Designing a minibinder for an Actinomycetes deazaflavin-dependent oxidoreductase

The target is a deazaflavin-dependent oxidoreductase of the nitroreductase family, from Actinomycetes.

Target sequence: MTEQSYAVDVGHPPEALLRVINPALGFLLGTPLAGSLRKQLMVLKFTGRKSGRQFAIPLSAHVIDGDLYTLTDAGWKANFRDGRDAQVVYDGKTTAMRGELIRDSAIVPDLYQRCAQSYGVKRAQRMMGLKFRDDRIPTREEFAEAIDRLKLVAIRLTAAT

Starting binder: PPTRRERIAAALALLMLLVYAADHGRLIDPDIAIELARIAGIKLPRKKAREINEELEALRNET

The predicted pose of the binder on its target:
Amino acid sequence: MTEQSYAVDVGHPPEALLRVINPALGFLLGTPLAGSLRKQLMVLKFTGRKSGRQFAIPLSAHVIDGDLYTLTDAGWKANFRDGRDAQVVYDGKTTAMRGELIRDSAIVPDLYQRCAQSYGVKRAQRMMGLKFRDDRIPTREEFAEAIDRLKLVAIRLTAAT
Amino acid sequence: PPTRRERIAAALALLMLLVYAADHGRLIDPDIAIELARIAGIKLPRKKAREINEELEALRNET
């Protein structure tokens, strides 16, 4: 019973990573698009609650309504359940920030939809690591289904005070 | 030998592989990472590739 498709699902690692030396890819990376990549990635540095280890992990970065987010389904999100101080390297700057887990079913679907709308259909799938069945921005309800099924959350990063 | 553009492309692909692994709680394929590093002109011995996966495994277990 795996033939049904979801409106939103986790994107697979592109097989194209195996063919990174493709000359067309080299041409694309020489464009102004490569300059914007600095605003799409961050390094999140935090101490793991369970292990006490210091992590410095590269993550996707998203700016939604002026706030910095990372969007994730990974288990380490639990470290931010009650808020947690972190260091964030973003756009060439290291900033002390507080990460706050956002998992409210009234908020997260709208947040994901707004993020996708800001990127457009094709870019959203690459930037958010998602796959959209219908080649359009999914509805809030379609995101809500995926968020519940995939346990997708957001971590909001705000300047420490 | 790889061109400058090809070296940059391989370095970015390696970075994207790491970002995807961290975003989704996955490990990297060390053979792919080592090949991308070789093309990029980055030293990535197999021992270092294993250490990256040990870090990703620790992250994956940080629940």

Every structure and binding outcome here is computed rather than measured.

1. What does changing the binder's histidine 24 to arginine do? Prediction: The mutant is predicted to bind better and becomes the best design so far. In helix 1, His24 hydrogen-bonds to target Asp73. Arg24 forms a salt bridge there and also hydrogen-bonds to the backbone of target Gly129, so a longer, positively charged side chain seems to suit this acidic spot.

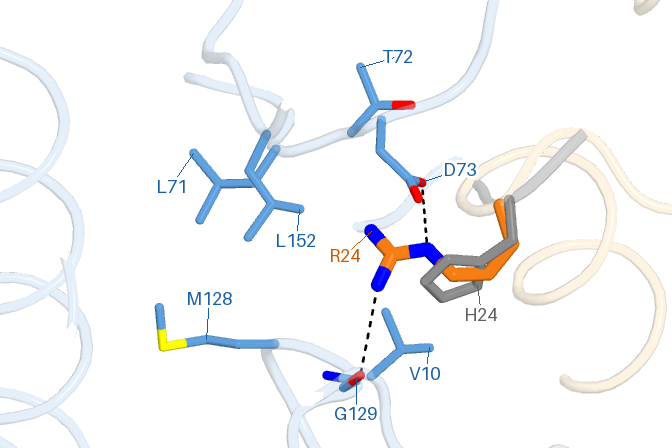
Histidine 24 (gray) to arginine (orange), with target residues including Asp73 and Gly129 in blue. The close-ups each come from a single predicted structure, whose polar contacts are dashed; a bond that most other predictions lack is treated as absent in the text.

2. What about methionine 16 to phenylalanine, asparagine 61 to aspartate and threonine 63 to glutamate? Prediction: The predicted effect is negative, and the edits are dropped. Phe16 gains packing against target Leu37 and Leu41, and backbone bonding to target Lys50 passes from binder position 61 to 63. Binder Arg24 loses its bond to target Gly129, but no edit can be blamed individually.

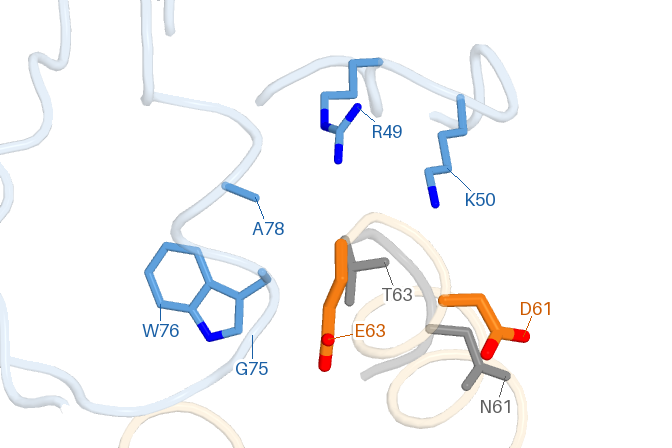
Threonine 63 to glutamate and asparagine 61 to aspartate, near target Arg49, Lys50 and Gly75.

3. How does alanine 22 to valine fare in helix 1? Prediction: Predicted binding is about the same, so alanine stays. Valine keeps the backbone hydrogen bond to target Trp76 and adds nonpolar contact with it and with Ile57, Pro58 and Leu59. Binder Asp23 loses its bond to the backbone of target Ser60, which may offset the gain.

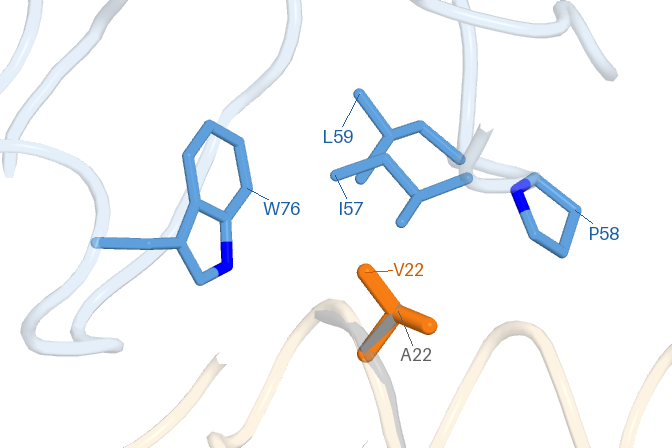
Alanine 22 to valine, beside target Ile57, Pro58, Leu59 and Trp76.

4. What follows from changing tyrosine 20 to glutamate? Prediction: This mutant is predicted to bind more weakly and is set aside. Tyr20 lies along the target's His12, Pro13 and Pro14 and hydrogen-bonds to its Gly11 backbone. Glutamate keeps only the Pro13 contact, probably because it lacks the ring's broad surface.

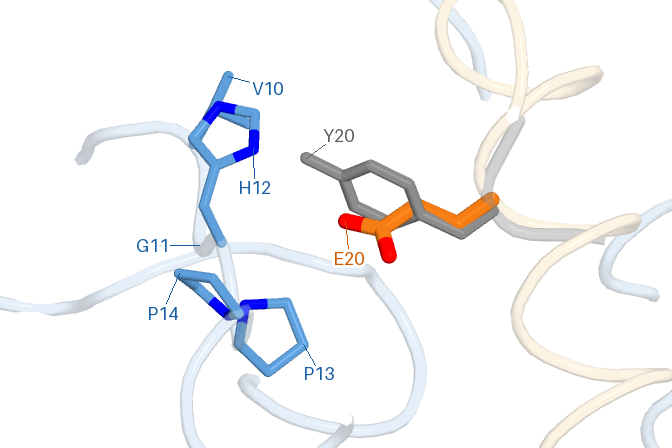
Tyrosine 20 to glutamate, with target Val10 through Pro14.

5. Does changing arginine 5 to lysine matter? Prediction: The two designs are about level by the score, and arginine remains. Neither side chain makes lasting contact with the target from this early position in helix 1.

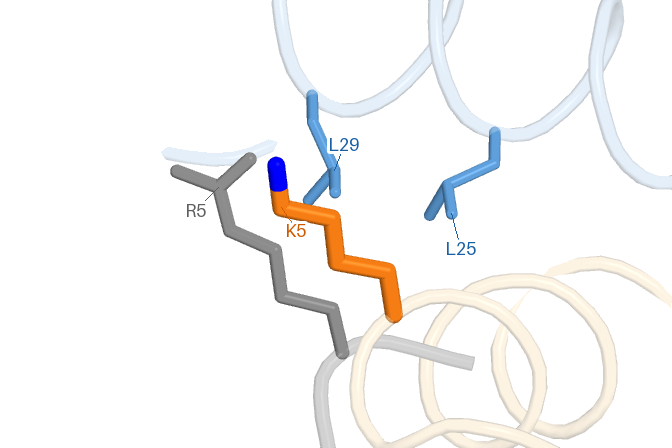
Arginine 5 to lysine, with target Leu25 and Leu29.

6. What if aspartate 23 to lysine, arginine 24 to phenylalanine and glutamate 62 to isoleucine come together? Prediction: The mutant is predicted to bind far worse and is discarded. It has no reliable placement on the target, so its contacts are unknown. The replaced side chains bond to target Ser60, Asp73 and the Arg49 to Ser51 loop, respectively, and losing these polar anchors is a plausible cause.

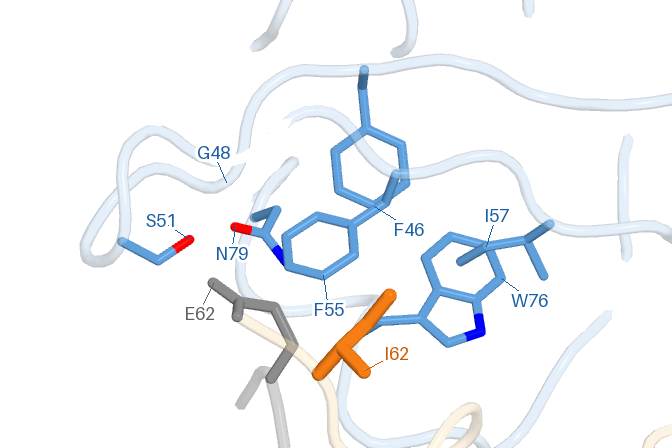
Glutamate 62 to isoleucine, with target Gly48, Ser51, Phe55 and Asn79.

7. What comes of tyrosine 20 to leucine, isoleucine 32 to histidine and glutamate 62 to tryptophan? Prediction: Predicted binding hardly changes, and none is kept. The binder shifts, with Leu20 meeting target Gly129 and His32 losing isoleucine's contacts with target Glu15 and Arg19. Trp62 trades hydrogen bonds to the target's Arg49 to Ser51 loop for packing against its Pro14, Phe55, Ala56 and Ile57, which may compensate.

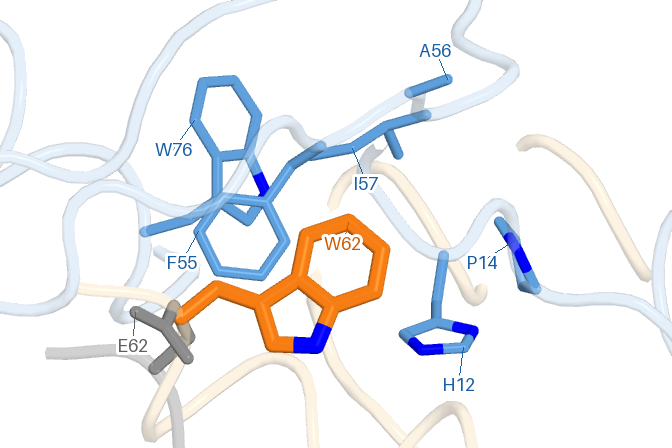
Glutamate 62 to tryptophan near target Pro14, Phe55 and Ile57, with the old binder overlaid on the new pose.

8. How does helix 3 take glutamate 55 to phenylalanine? Prediction: The predicted effect is neutral, so glutamate stays. A salt bridge to target Arg53 gives way to packing against target Phe55 and Ile57, while binder Arg24 loses its bond to target Gly129. The exchange appears roughly even.

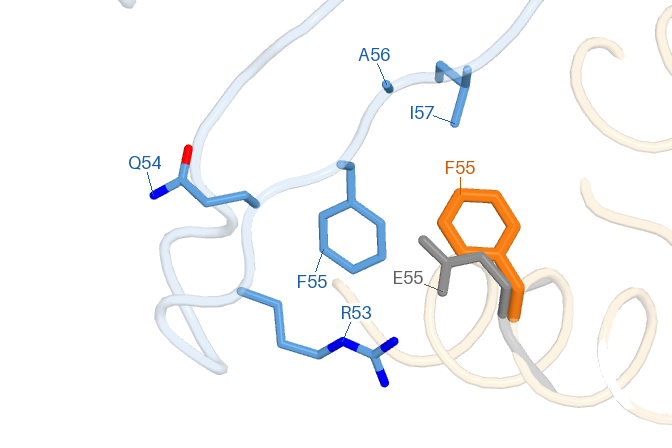
Glutamate 55 to phenylalanine, beside target Arg53, Phe55 and Ile57.

9. What happens with arginine 5 to phenylalanine, glutamate 6 to phenylalanine and threonine 63 to histidine? Prediction: The mutant is far inferior by the score and is dropped. No dependable bound arrangement emerges. Beforehand, positions 5 and 6 hardly engage the target and Thr63 rests against target Gly75, so the contacts do not explain so large a loss.

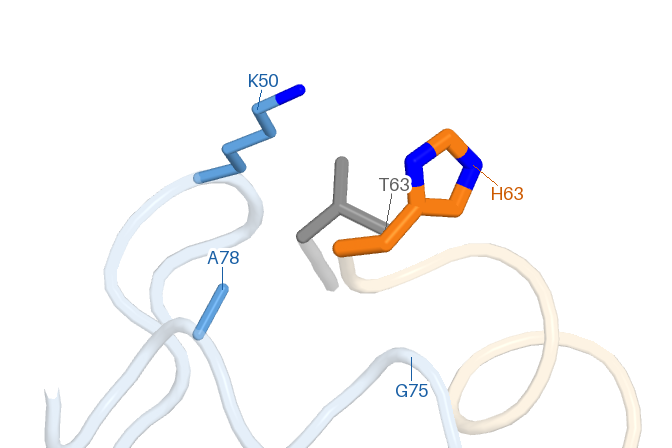
Threonine 63 to histidine, with target Lys50, Gly75 and Ala78.

10. What is the effect of leucine 18 to valine? Prediction: The mutant is predicted to bind about as well, and leucine is retained. Both side chains only graze target Pro58, so shortening this helix 1 residue seems to cost little.

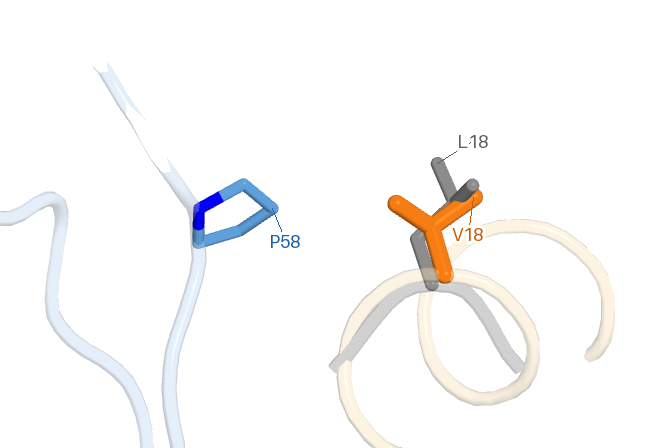
Leucine 18 to valine, near target Pro58.

11. How do methionine 16 to phenylalanine, aspartate 23 to leucine and aspartate 29 to tyrosine combine? Prediction: The predicted effect is strongly negative, and all are discarded. The binder cannot be placed with confidence. Leucine's side chain cannot replace Asp23's hydrogen bonds to target Ser60, which may outweigh any relief of repulsion between binder Asp29 and target Glu15, though the edits are not tested separately.

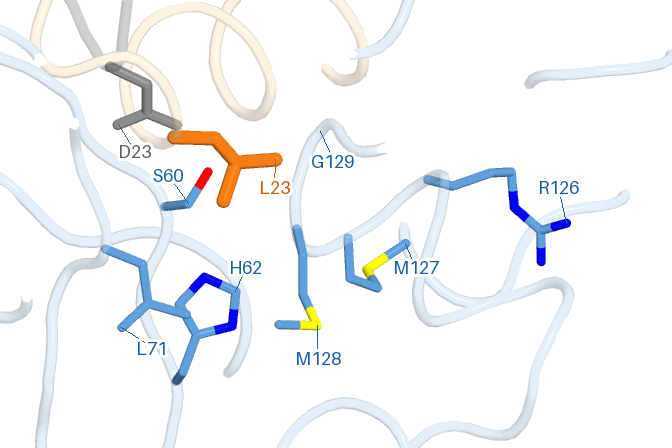
Aspartate 23 to leucine, overlaid on the earlier pose near target Ser60, Leu71 and Met128.

12. What does alanine 10 to lysine do? Prediction: The mutant is predicted to bind worse, so alanine stays. Ala10 has no lasting target contact, whereas lysine reaches target Ile21. Bringing a charge against that nonpolar side chain may be unfavorable.

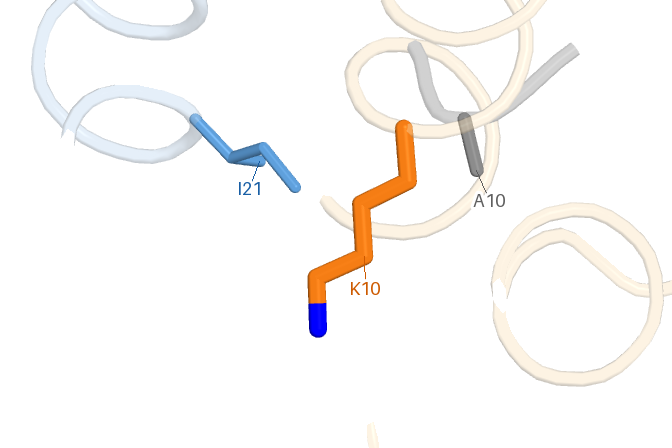
Alanine 10 to lysine, beside target Ile21.

13. And threonine 63 to tyrosine, at the binder's tail? Prediction: This mutant is inferior by the score and is not kept. Contact moves from target Gly75 to Ala78. The ring may fit less well than compact threonine, although the contacts give no clear reason.

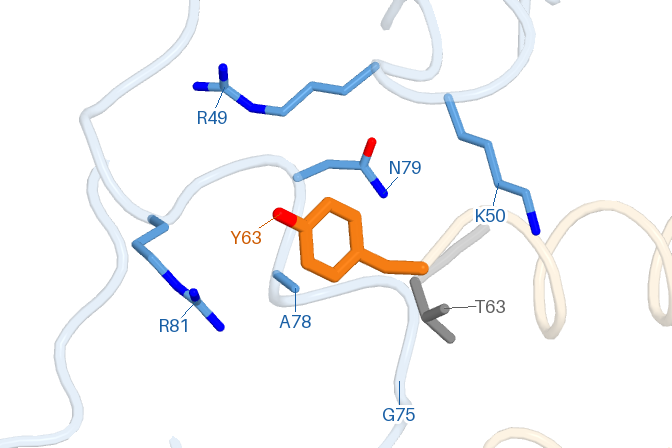
Threonine 63 to tyrosine, with target Lys50, Gly75 and Ala78.

14. What results from aspartate 23 to glutamate? Prediction: The mutant is predicted to bind far more tightly and becomes the best design so far. Glu23 preserves the hydrogen bonds to target Ser60 and Thr72 and adds a backbone-to-backbone bond with target Asp73. Its extra carbon may let the acid hold Ser60 while the binder's backbone settles against Asp73.

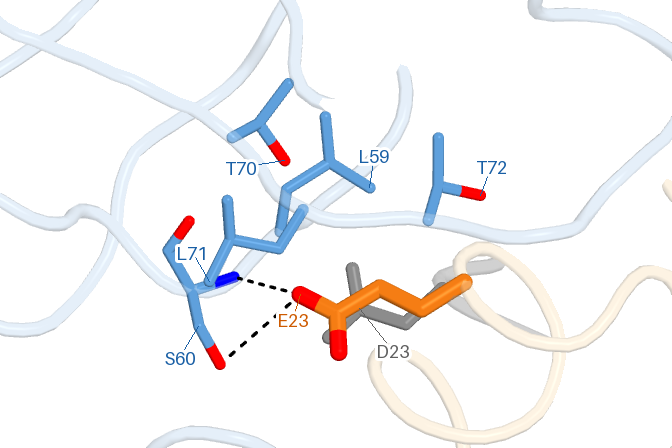
Aspartate 23 to glutamate, with target Ser60, Leu71 and Thr72.

15. What about alanine 22 to valine, glutamate 55 to tyrosine and glutamate 62 to aspartate? Prediction: The predicted effect is positive, and all three are carried forward. Val22 adds packing against target Ile57, Pro58 and Trp76. Where Glu55 only skims the surface, Tyr55 lies against target Pro14, Ala16, Leu17 and Phe55 and hydrogen-bonds to the target backbone at Pro14 and Ala56. Asp62 keeps glutamate's contacts. The added contacts probably help, but the credit belongs to the set.

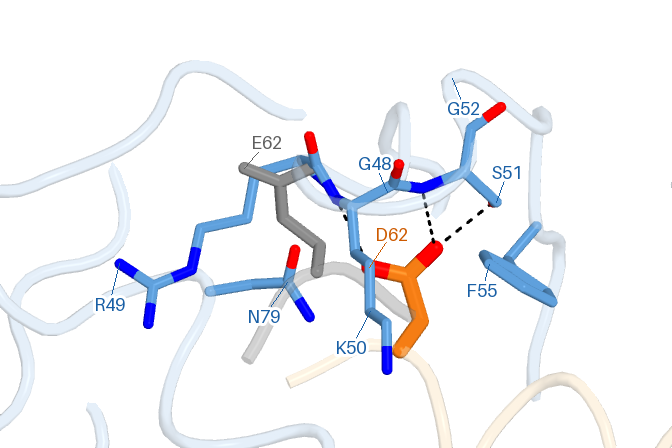
Glutamate 62 to aspartate, with target Arg49, Lys50, Ser51 and Asn79.

16. Does arginine 7 to glutamine make a difference? Prediction: Predicted binding is essentially unchanged, and arginine stays. Both residues lean on target Phe27 from helix 1, suggesting that this contact needs no charge.

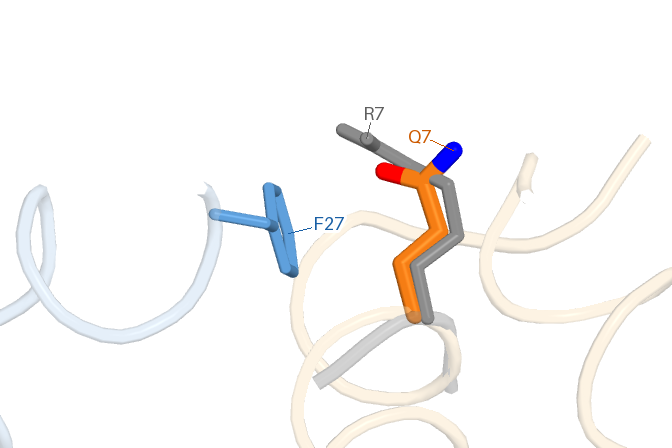
Arginine 7 to glutamine, beside target Phe27.

17. How do methionine 16 to serine, leucine 44 to phenylalanine and leucine 59 to aspartate fare? Prediction: The mutant is predicted to bind far more weakly and is dropped. Its position on the target is uncertain. Beforehand, Met16 contacts target Leu41, Leu44 brushes target Val20, and Leu59 nestles among target Phe55, Ile57 and Trp76. A charge in that hydrophobic patch is likely costly, though the other edits may contribute.

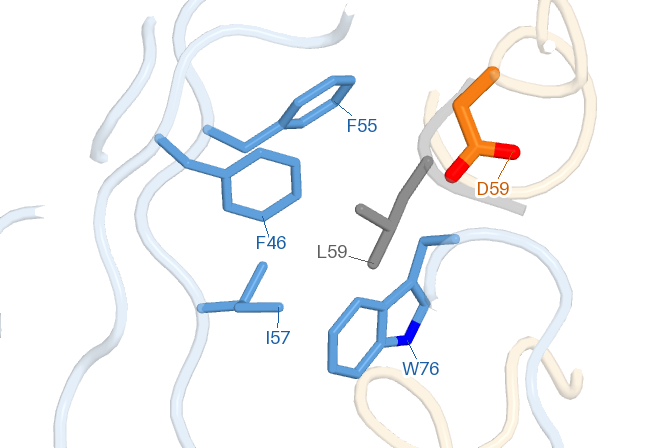
Leucine 59 to aspartate, overlaid on the earlier pose near target Phe55, Ile57 and Trp76.

18. What follows from valine 19 to leucine, leucine 56 to tyrosine and asparagine 61 to alanine? Prediction: The mutant is predicted to bind worse, so the best design so far stands. Leu19 adds target Leu41 to valine's contacts, and position 61 still only grazes target Lys50. Tyr56 gives up leucine's packing against target Leu17, a possible cause that is not tested alone.

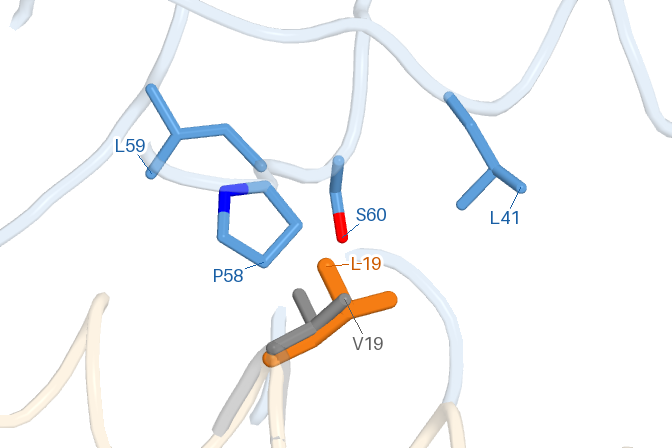
Valine 19 to leucine near target Leu41, Pro58 and Leu59, with the old binder overlaid on the new pose.

The best design overall is mutant 15, which carries Val22, Glu23, Arg24, Tyr55 and Asp62. It is predicted to bind far better than the start, with a confidently modelled interface.

Final binder: PPTRRERIAAALALLMLLVYAVERGRLIDPDIAIELARIAGIKLPRKKAREINEYLEALRNDT

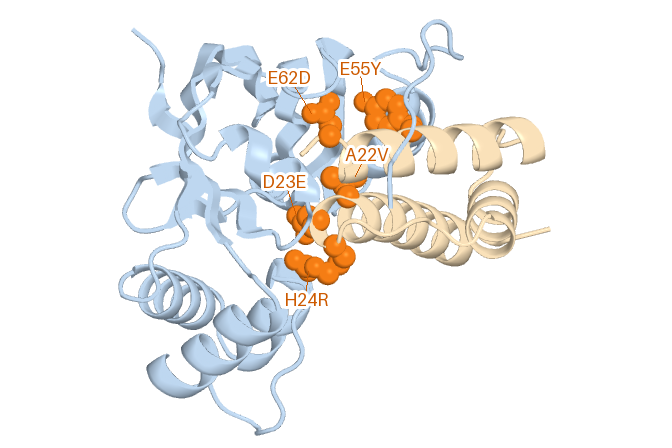
The final complex, with the target pale blue, the binder pale orange and the changed side chains as orange spheres.

The predictions favor polar anchors alongside broad nonpolar packing. The clearest preferences are glutamate at binder position 23, bonding to target Ser60, and arginine at 24, pairing with target Asp73. In the binder's tail, an acidic residue at 62 holds the target's Arg49 to Ser51 loop, although tryptophan is tolerated there in one combination.

Nonpolar side chains supply most of the rest. Binder Leu15, Met16, Val19 and Val22 cover target Leu41 and Ile57 through Leu59, binder Leu56 meets target Leu17, and binder Leu59 sits against target Phe55, Ile57 and Trp76. Binder Tyr55 offers both a ring and hydrogen bonds, and is favored together with Val22 and Asp62.

The predictions argue against lysine at binder position 10, glutamate at 20 and tyrosine at 63. On the less direct evidence of combined edits, they also argue against removing the acid at 23 or putting one at 59.